# Reading a nanobody interface, mutation by mutation

The starting design is a 120-residue nanobody set against a bacterial protein with a putative phage metallopeptidase domain.

Target sequence: MAKLKSQRLEWEKAEDITHSLREILLKLDLPHIDPYRIFCFRTQGSKSRSYARIWSFPKIFQTALNIKPAYVIEVLSRHFDKLDHDSKKKVLIHELLHIPKNFSGALLPHRSRSRHLGKLADKLFKEYKKISNS

Starting nanobody: QVQLQESGGGLVQPGGSLRLSCAASGFTFSSYQMSWVRQAPGEGREWVSSIRASDGFIFYAKSVKGRFTIARDNVKNTLYLLMDSLKSDDTAVYYCAKLASILKGGGTSWGQGTQVTVSS

Predicted starting complex, target first:
Amino acid sequence: MAKLKSQRLEWEKAEDITHSLREILLKLDLPHIDPYRIFCFRTQGSKSRSYARIWSFPKIFQTALNIKPAYVIEVLSRHFDKLDHDSKKKVLIHELLHIPKNFSGALLPHRSRSRHLGKLADKLFKEYKKISNS
Amino acid sequence: QVQLQESGGGLVQPGGSLRLSCAASGFTFSSYQMSWVRQAPGEGREWVSSIRASDGFIFYAKSVKGRFTIARDNVKNTLYLLMDSLKSDDTAVYYCAKLASILKGGGTSWGQGTQVTVSS
Repeated sequence: MAKLKSQRLEWEKAEDITHSLREILLKLDLPHIDPYRIFCFRTQGSKSRSYARIWSFPKIFQTALNIKPAYVIEVLSRHFDKLDHDSKKKVLIHELLHIPKNFSGALLPHRSRSRHLGKLADKLFKEYKKISNS
Repeated sequence: QVQLQESGGGLVQPGGSLRLSCAASGFTFSSYQMSWVRQAPGEGREWVSSIRASDGFIFYAKSVKGRFTIARDNVKNTLYLLMDSLKSDDTAVYYCAKLASILKGGGTSWGQGTQVTVSS
């Protein structure tokens, strides 16, 4: 049998990412973020150039399954794991900023609407670094 | 003027316990995430614990989880840190902090600190 099956897309629970998110919330006041409703996974074998993704939970599924809003943050190991510590934290802060203040399961748009998500992520990362290193 | 005054530090033997208090004034205490941060000699600051205003969710650094307990009293405008099973590595100046709010602006405010010394 060929080794091609060892390259299949696999998801696994990412406890290191869960810990990193909780450390971010220790140092930054993001009052709408419920850390018990954010589930973290690592993806092996992805060919995507992305570092991470955040997944919404559409309201119709919440209603159908009678489940509260939640989010999944997925790090894509091919490129994410190569990042240095600071860059990993910046990526994770950026993903958190897609979560709206009502924590509804929806996502904020990340392009062209002047939401300042990129600028806000940079600002929050600088605050995180400042209070982590002082 | 934001004012944060820590108290309750002292000298204690390993395995001992202490309770730190932080009296807060000059801001709406119940509206801000509050933290304990410590700094040992020659080291950077280490975030120990935080408690959110919105839902009371509590965060602990890995180094203190299971030994330390944070609490807030929004009536008395006081933040607490109960420290059990103290080790020599816990020796530090402990600061009370009002975290910057990304939604409300402003920077982080710090108290003057209280010394905790754990030695045999």

Numbering runs sequentially along each chain, with no antibody scheme, and residues belong to the nanobody unless marked as the target's. All structures are computer models, and binding effects are predicted by scoring them rather than measured.

Framework W47 and CDR2's F59 rest on the helix carrying target L26. In CDR2, R52 hydrogen-bonds to the following target loop, while F57 covers target P35 and Y36. CDR1's Q33 meets target D29, and CDR3's I102 reaches target L30 and L120. Each variant is built from and compared with the working design, the best so far.

## F57M and S101D

Problem: How do methionine in CDR2 and aspartate in CDR3 fare together?

Solution: Predicted binding is weaker. M57 keeps phenylalanine's contacts with target P35 and Y36, but D101 puts a negative charge beside target D29, which serine only grazed. Repulsion is a plausible cause, though neither mutation is tested alone.

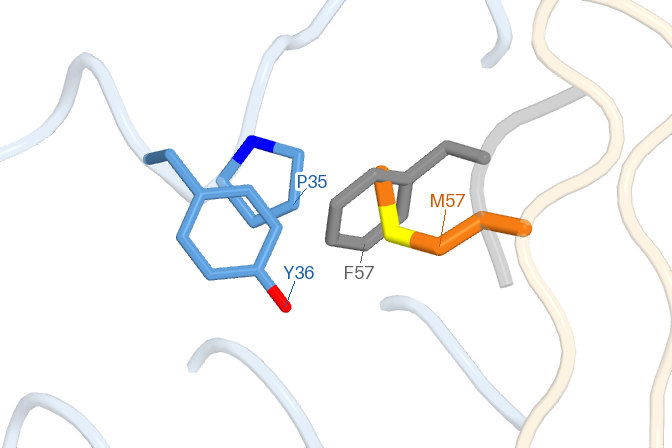
F57M beside target P35 and Y36, with the old side chain gray, the new one orange and target residues blue. Throughout, dashed lines are the polar contacts of just the one model drawn; the text counts only contacts that most of the models share.

## R52K and A100L

Problem: What follows from lysine at 52 and leucine at 100?

Solution: This is a far poorer predicted binder. R52 hydrogen-bonded to the backbone of target L30 and I33, while A100 brushed target D29. Lysine may not reproduce arginine's multiple bonds, but the variant cannot be placed reliably, so the cause stays open.

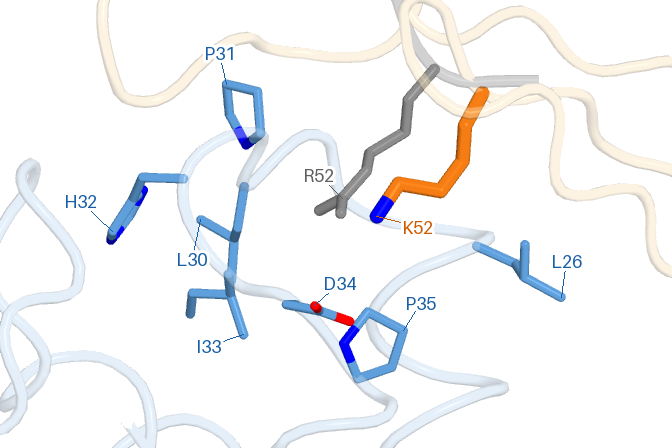
R52K with target L26 and the loop from L30 to P35.

## Q33S and A100R

Problem: What if 33 shrinks and 100 gains a positive charge?

Solution: Predicted binding is about the same. S33 hydrogen-bonds to target D29, replacing glutamine's bond to the target L25 backbone. R100 reaches target E127 but also nears positively charged target K123, so gains and costs may cancel. Neither mutation is kept.

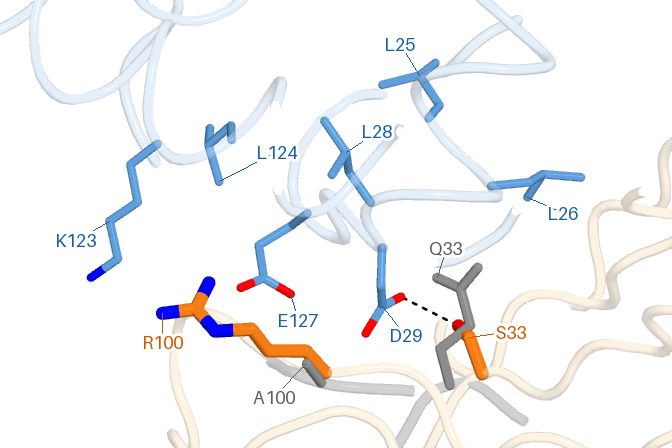
Q33S and A100R with target L25, D29, K123 and E127.

## R52S and F57I

Problem: How does CDR2 respond to serine at 52 and isoleucine at 57?

Solution: The variant is a poorer predicted binder. Neither smaller residue keeps a stable contact, so arginine's backbone bonds and phenylalanine's packing against target P35 and Y36 both disappear. Either loss could contribute.

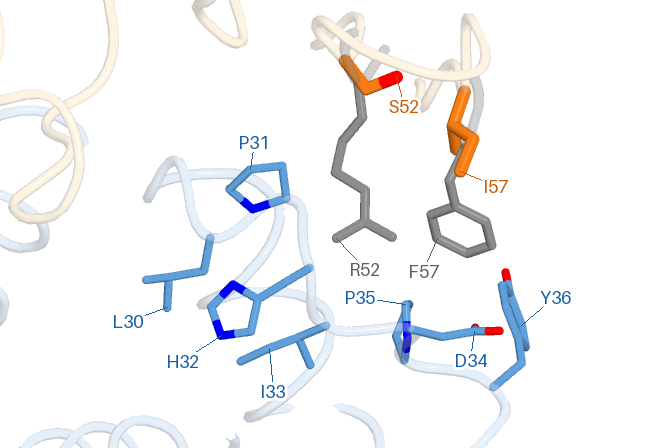
R52S and F57I along the target loop from L30 to Y36.

## F59L and I102V

Problem: What comes of trimming two hydrophobic side chains?

Solution: Predicted binding is stronger, and both mutations enter the working design. L59 keeps target L26 and exchanges target L25 for R22 and E23. V102 keeps target L30, trades target L120 for L124, and forms a backbone-to-backbone hydrogen bond with target D29. Smaller residues may seat better, though their contributions cannot be separated.

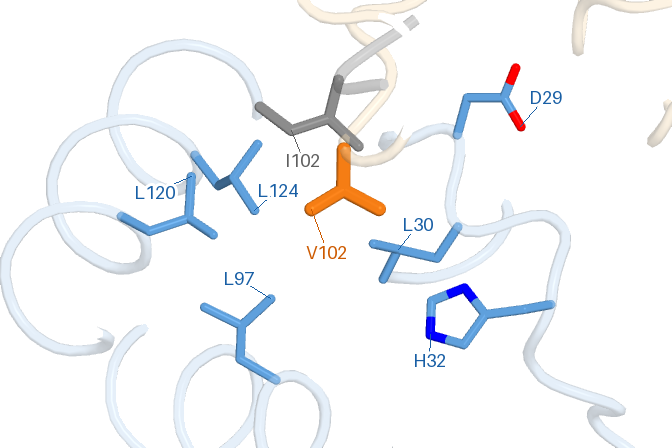
I102V among target D29, L30, L120 and L124.

## T108V

Problem: What does replacing a CDR3 hydroxyl with a methyl do?

Solution: It makes a far better predicted binder, and T108V is kept. Threonine hydrogen-bonded to target E127, whereas valine only skims target K130, so local contacts do not explain the gain. Elsewhere, framework R45 pairs backbones with target N133 and S101 bonds to the target D29 backbone, suggesting a wider adjustment.

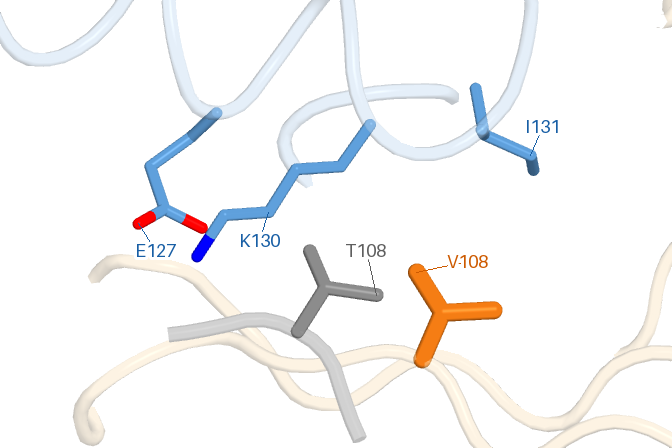
T108V near target E127, K130 and I131.

## L99I

Problem: Does the branch point of this CDR3 side chain matter?

Solution: Predicted binding is essentially unchanged. Leucine touched target K27 and I131, while isoleucine retains only the latter, and the Y60 backbone gains a bond to target H19. The working design keeps L99.

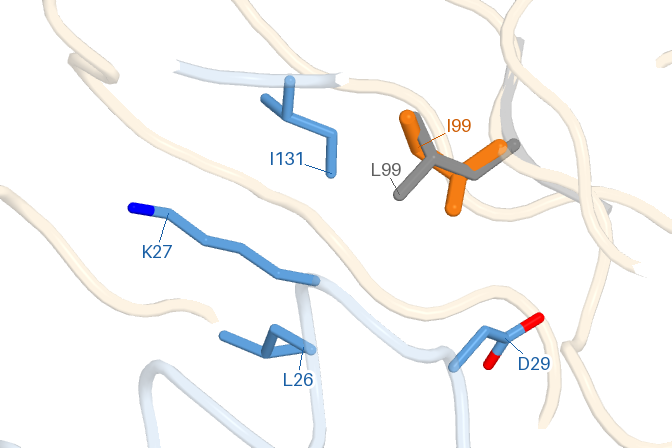
L99I beside target K27 and I131.

## S35R

Problem: How does arginine suit position 35 in CDR1?

Solution: Predicted binding is far weaker. Serine scarcely reached target I131, and arginine makes only glancing contact with target L26, K27 and I131. Meanwhile V37 loses target I131 and R45 loses its bonds to target N133. The added bulk may push the framework off the target's tail.

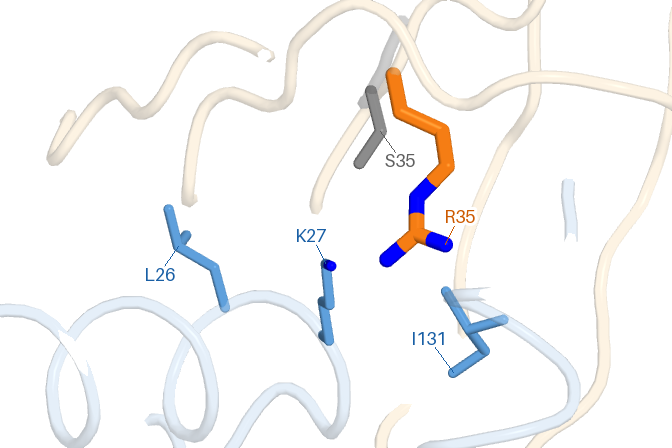
S35R near target L26, K27 and I131.

## L59F and S101N

Problem: What happens with phenylalanine back at 59 and asparagine at 101?

Solution: Predicted binding stays about level, and neither is kept. F59 holds target R22 and L26 but gives up target H19 and E23. N101 hydrogen-bonds to target D29, whose backbone serine engaged, so it may fill a similar role.

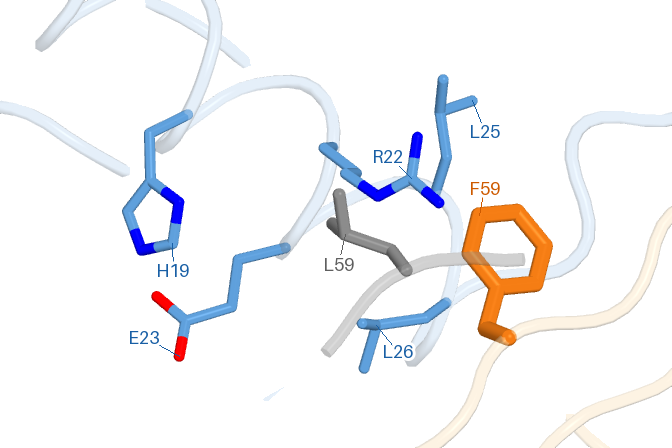
L59F against target H19, R22, E23 and L26.

## S101R

Problem: What does a positive charge at 101 bring?

Solution: A poorer predicted binder results. Arginine forms a salt bridge with target D29, but serine's bond to that residue's backbone is lost, as is V102's backbone bond to target L28. The charge pairing seems not to repay the disturbed backbone fit.

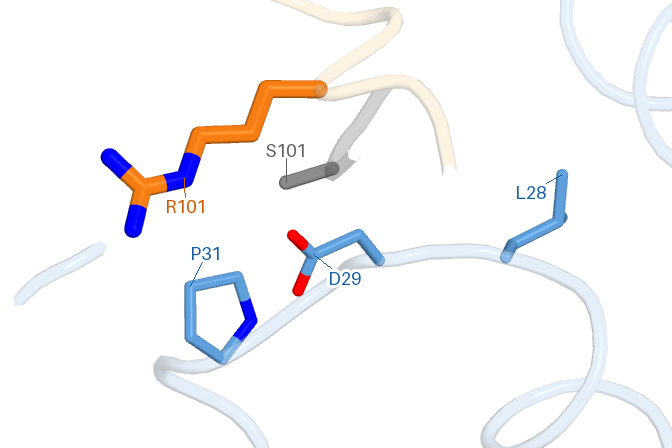
S101R beside target L28, D29 and P31.

## V102F

Problem: How does an aromatic ring fare at 102?

Solution: Predicted binding is much weaker. Valine lay against target L28, L124 and E127. Phenylalanine touches target L30, H32, L97, L120 and L124, and its backbone bond moves from target L28 to D29. L103 also loses target L30, so the ring probably displaces CDR3.

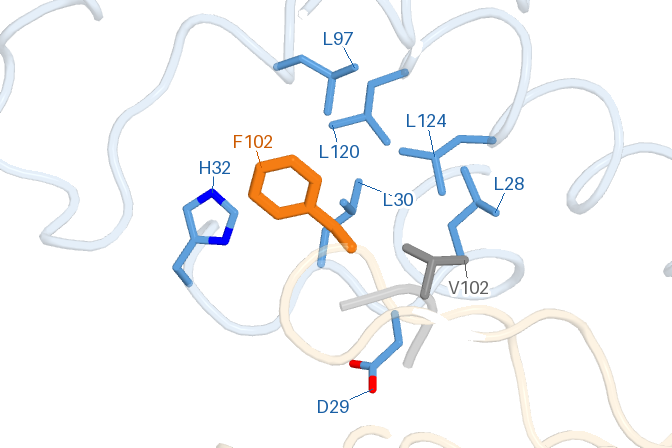
V102F among target L28, L30, H32, L97, L120 and L124.

## Q33S

Problem: What does serine at 33 do alone?

Solution: The variant is a comparable predicted binder. Glutamine's bond to the target L26 backbone gives way to bonds with target D29, while W47 replaces R45 in bonding to target N133. The trades appear even, and Q33 stays.

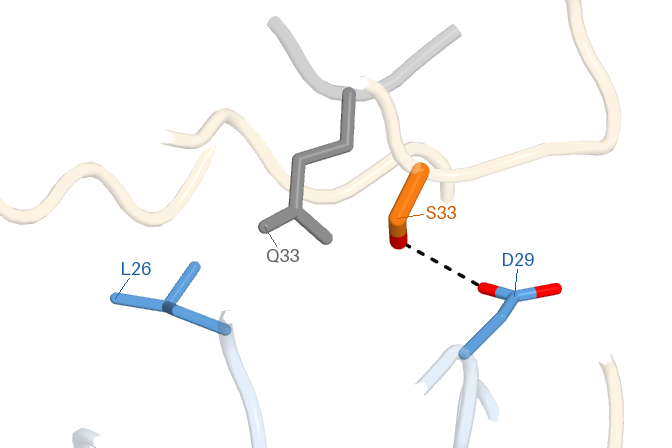
Q33S with target L26 and D29.

## L59F and V102I

Problem: What if 59 and 102 regain their starting residues?

Solution: This is a much poorer predicted binder. Of leucine's helix contacts, F59 retains only target L26. I102 loses valine's backbone bond to target L28 and its packing against target L28 and E127. Since L59F was tolerated alongside S101N, V102I is the likelier cause, though it is not isolated.

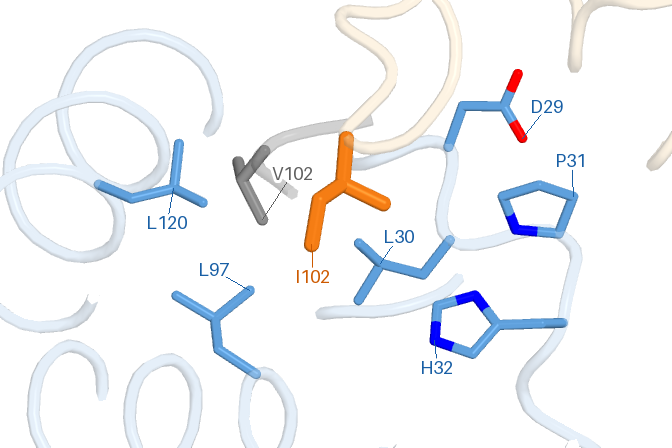
V102I near target D29, L30 and L120, with the old binder overlaid on the new pose.

## L59H and V102W

Problem: How do histidine at 59 and tryptophan at 102 compare?

Solution: Predicted binding is far weaker. H59 keeps only target L26. W102 spreads toward target H32, L97, K101 and L108 but loses the backbone bond to target L28. Either mutation may be responsible, and wider contact need not mean better fit.

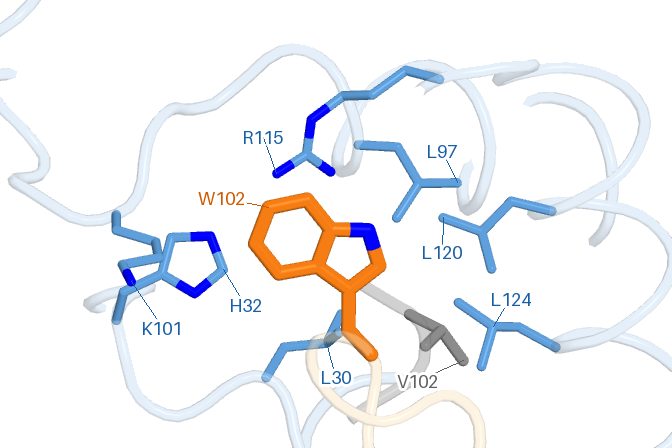
V102W among target L30, H32, L97 and K101, with the old binder overlaid on the new pose.

## Q33S and L99I

Problem: What happens when these two mutations are combined?

Solution: The pair gives a better predicted binder and joins the working design. S33 releases target L26 and bonds to target D29, while I99 leaves target K27 and keeps I131. The backbones of Y60 and G107 gain bonds to target H19 and E127, respectively. Neither mutation helped alone, so the benefit appears to need both.

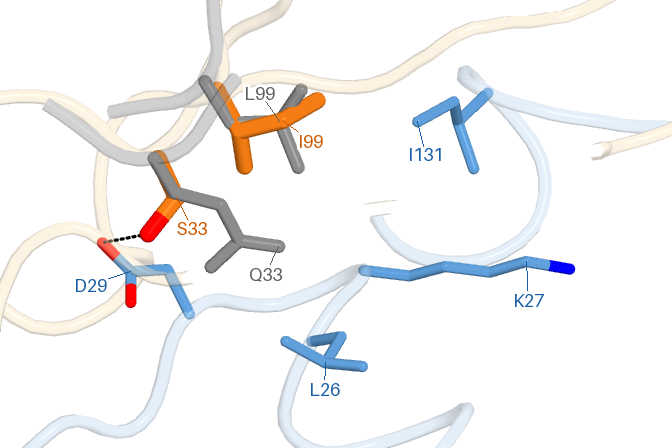
Q33S and L99I with target L26, K27, D29 and I131.

## F57W and G105R

Problem: What comes of a larger ring at 57 and arginine in CDR3?

Solution: Predicted binding is weaker. W57 adds target L25 and hydrogen-bonds to target Y36 instead of packing against it. G105 grazed target E127, but R105 finds no lasting partner. R45 also loses its backbone pairing with target N133. Added bulk or lost glycine flexibility could be the cause.

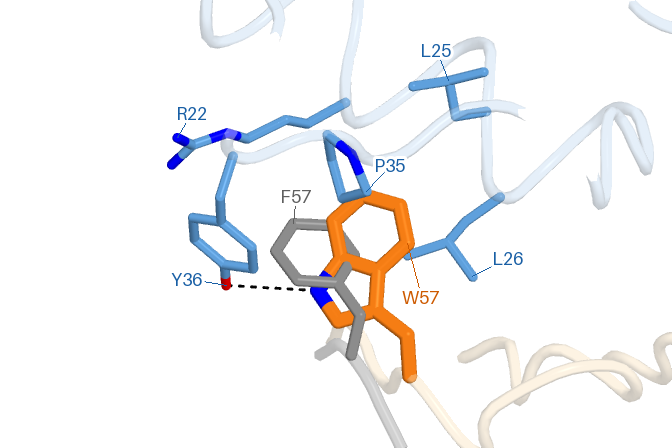
F57W among target R22, L25, L26, P35 and Y36.

## S50Y

Problem: How does tyrosine suit position 50 in CDR2?

Solution: It yields a far poorer predicted binder. Serine sat against target L26, whereas tyrosine reaches and bonds to target D29. The nanobody shifts, with W47 losing target E23 and R52 losing target L26. There is probably too little room for the ring.

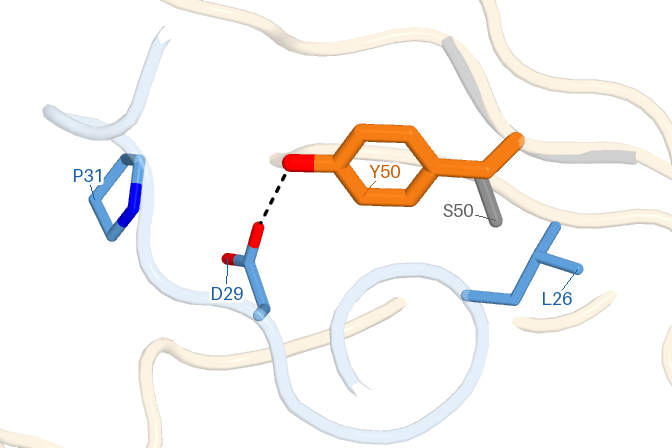
S50Y near target L26, D29 and P31, with the old binder overlaid on the new pose.

## S50T and I99L

Problem: What follows from an extra methyl at 50 and leucine at 99?

Solution: Predicted binding is much weaker. T50 adds a bond to the target L26 backbone and L99 regains target K27, but W47 loses target E23, F57 loses target R22, and R45 loses its backbone pairing with target N133. L99 was tolerated with S33 earlier, so crowding at 50 may deepen the loss.

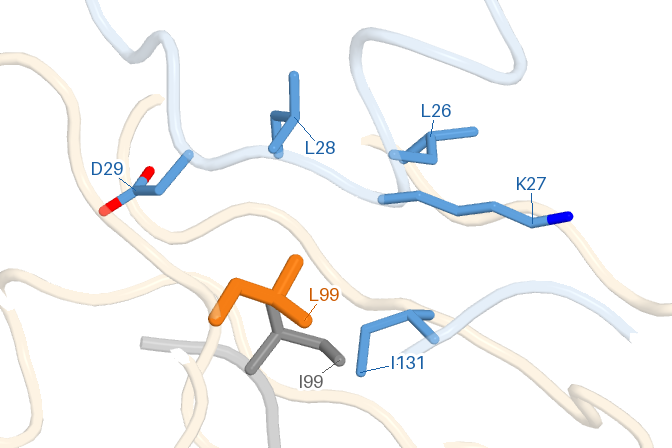
I99L beside target K27 and I131.

## The resulting design

The best design carries Q33S, F59L, L99I, I102V and T108V. It is a far better predicted binder than the start, with a confidently modelled interface.

Final nanobody: QVQLQESGGGLVQPGGSLRLSCAASGFTFSSYSMSWVRQAPGEGREWVSSIRASDGFILYAKSVKGRFTIARDNVKNTLYLLMDSLKSDDTAVYYCAKIASVLKGGGVSWGQGTQVTVSS

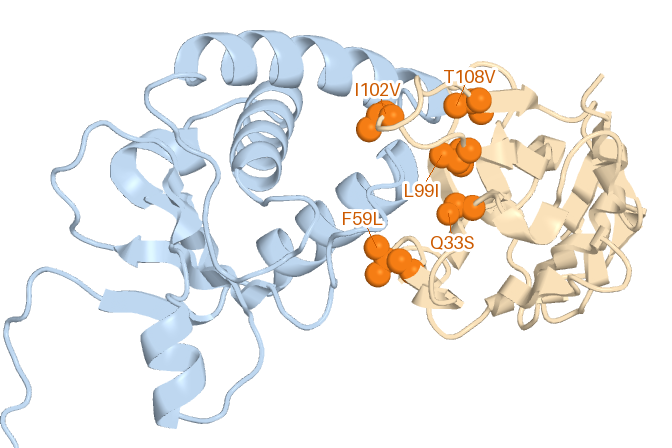
The final complex, with the target pale blue, the binder pale orange and side chains that differ from the start as orange spheres.

## What this target wants

The predictions favor hydrophobic cover from W47, F57 and L59 along the target helix from H19 to K27, with a small serine at 50. At the adjoining loop, they favor R52 bonding to the backbone, short neutral polar residues at 33 and 101 beside target D29, and a compact valine at 102 pairing with the target L28 backbone.

Toward the target's tail, they favor valine at 108, isoleucine at 99 when accompanied by S33, and a framework that lies close to target I131 and N133. They argue against bulk at 35, 50 and 102, against either charge at 101 and, from paired mutations only, against replacing R52.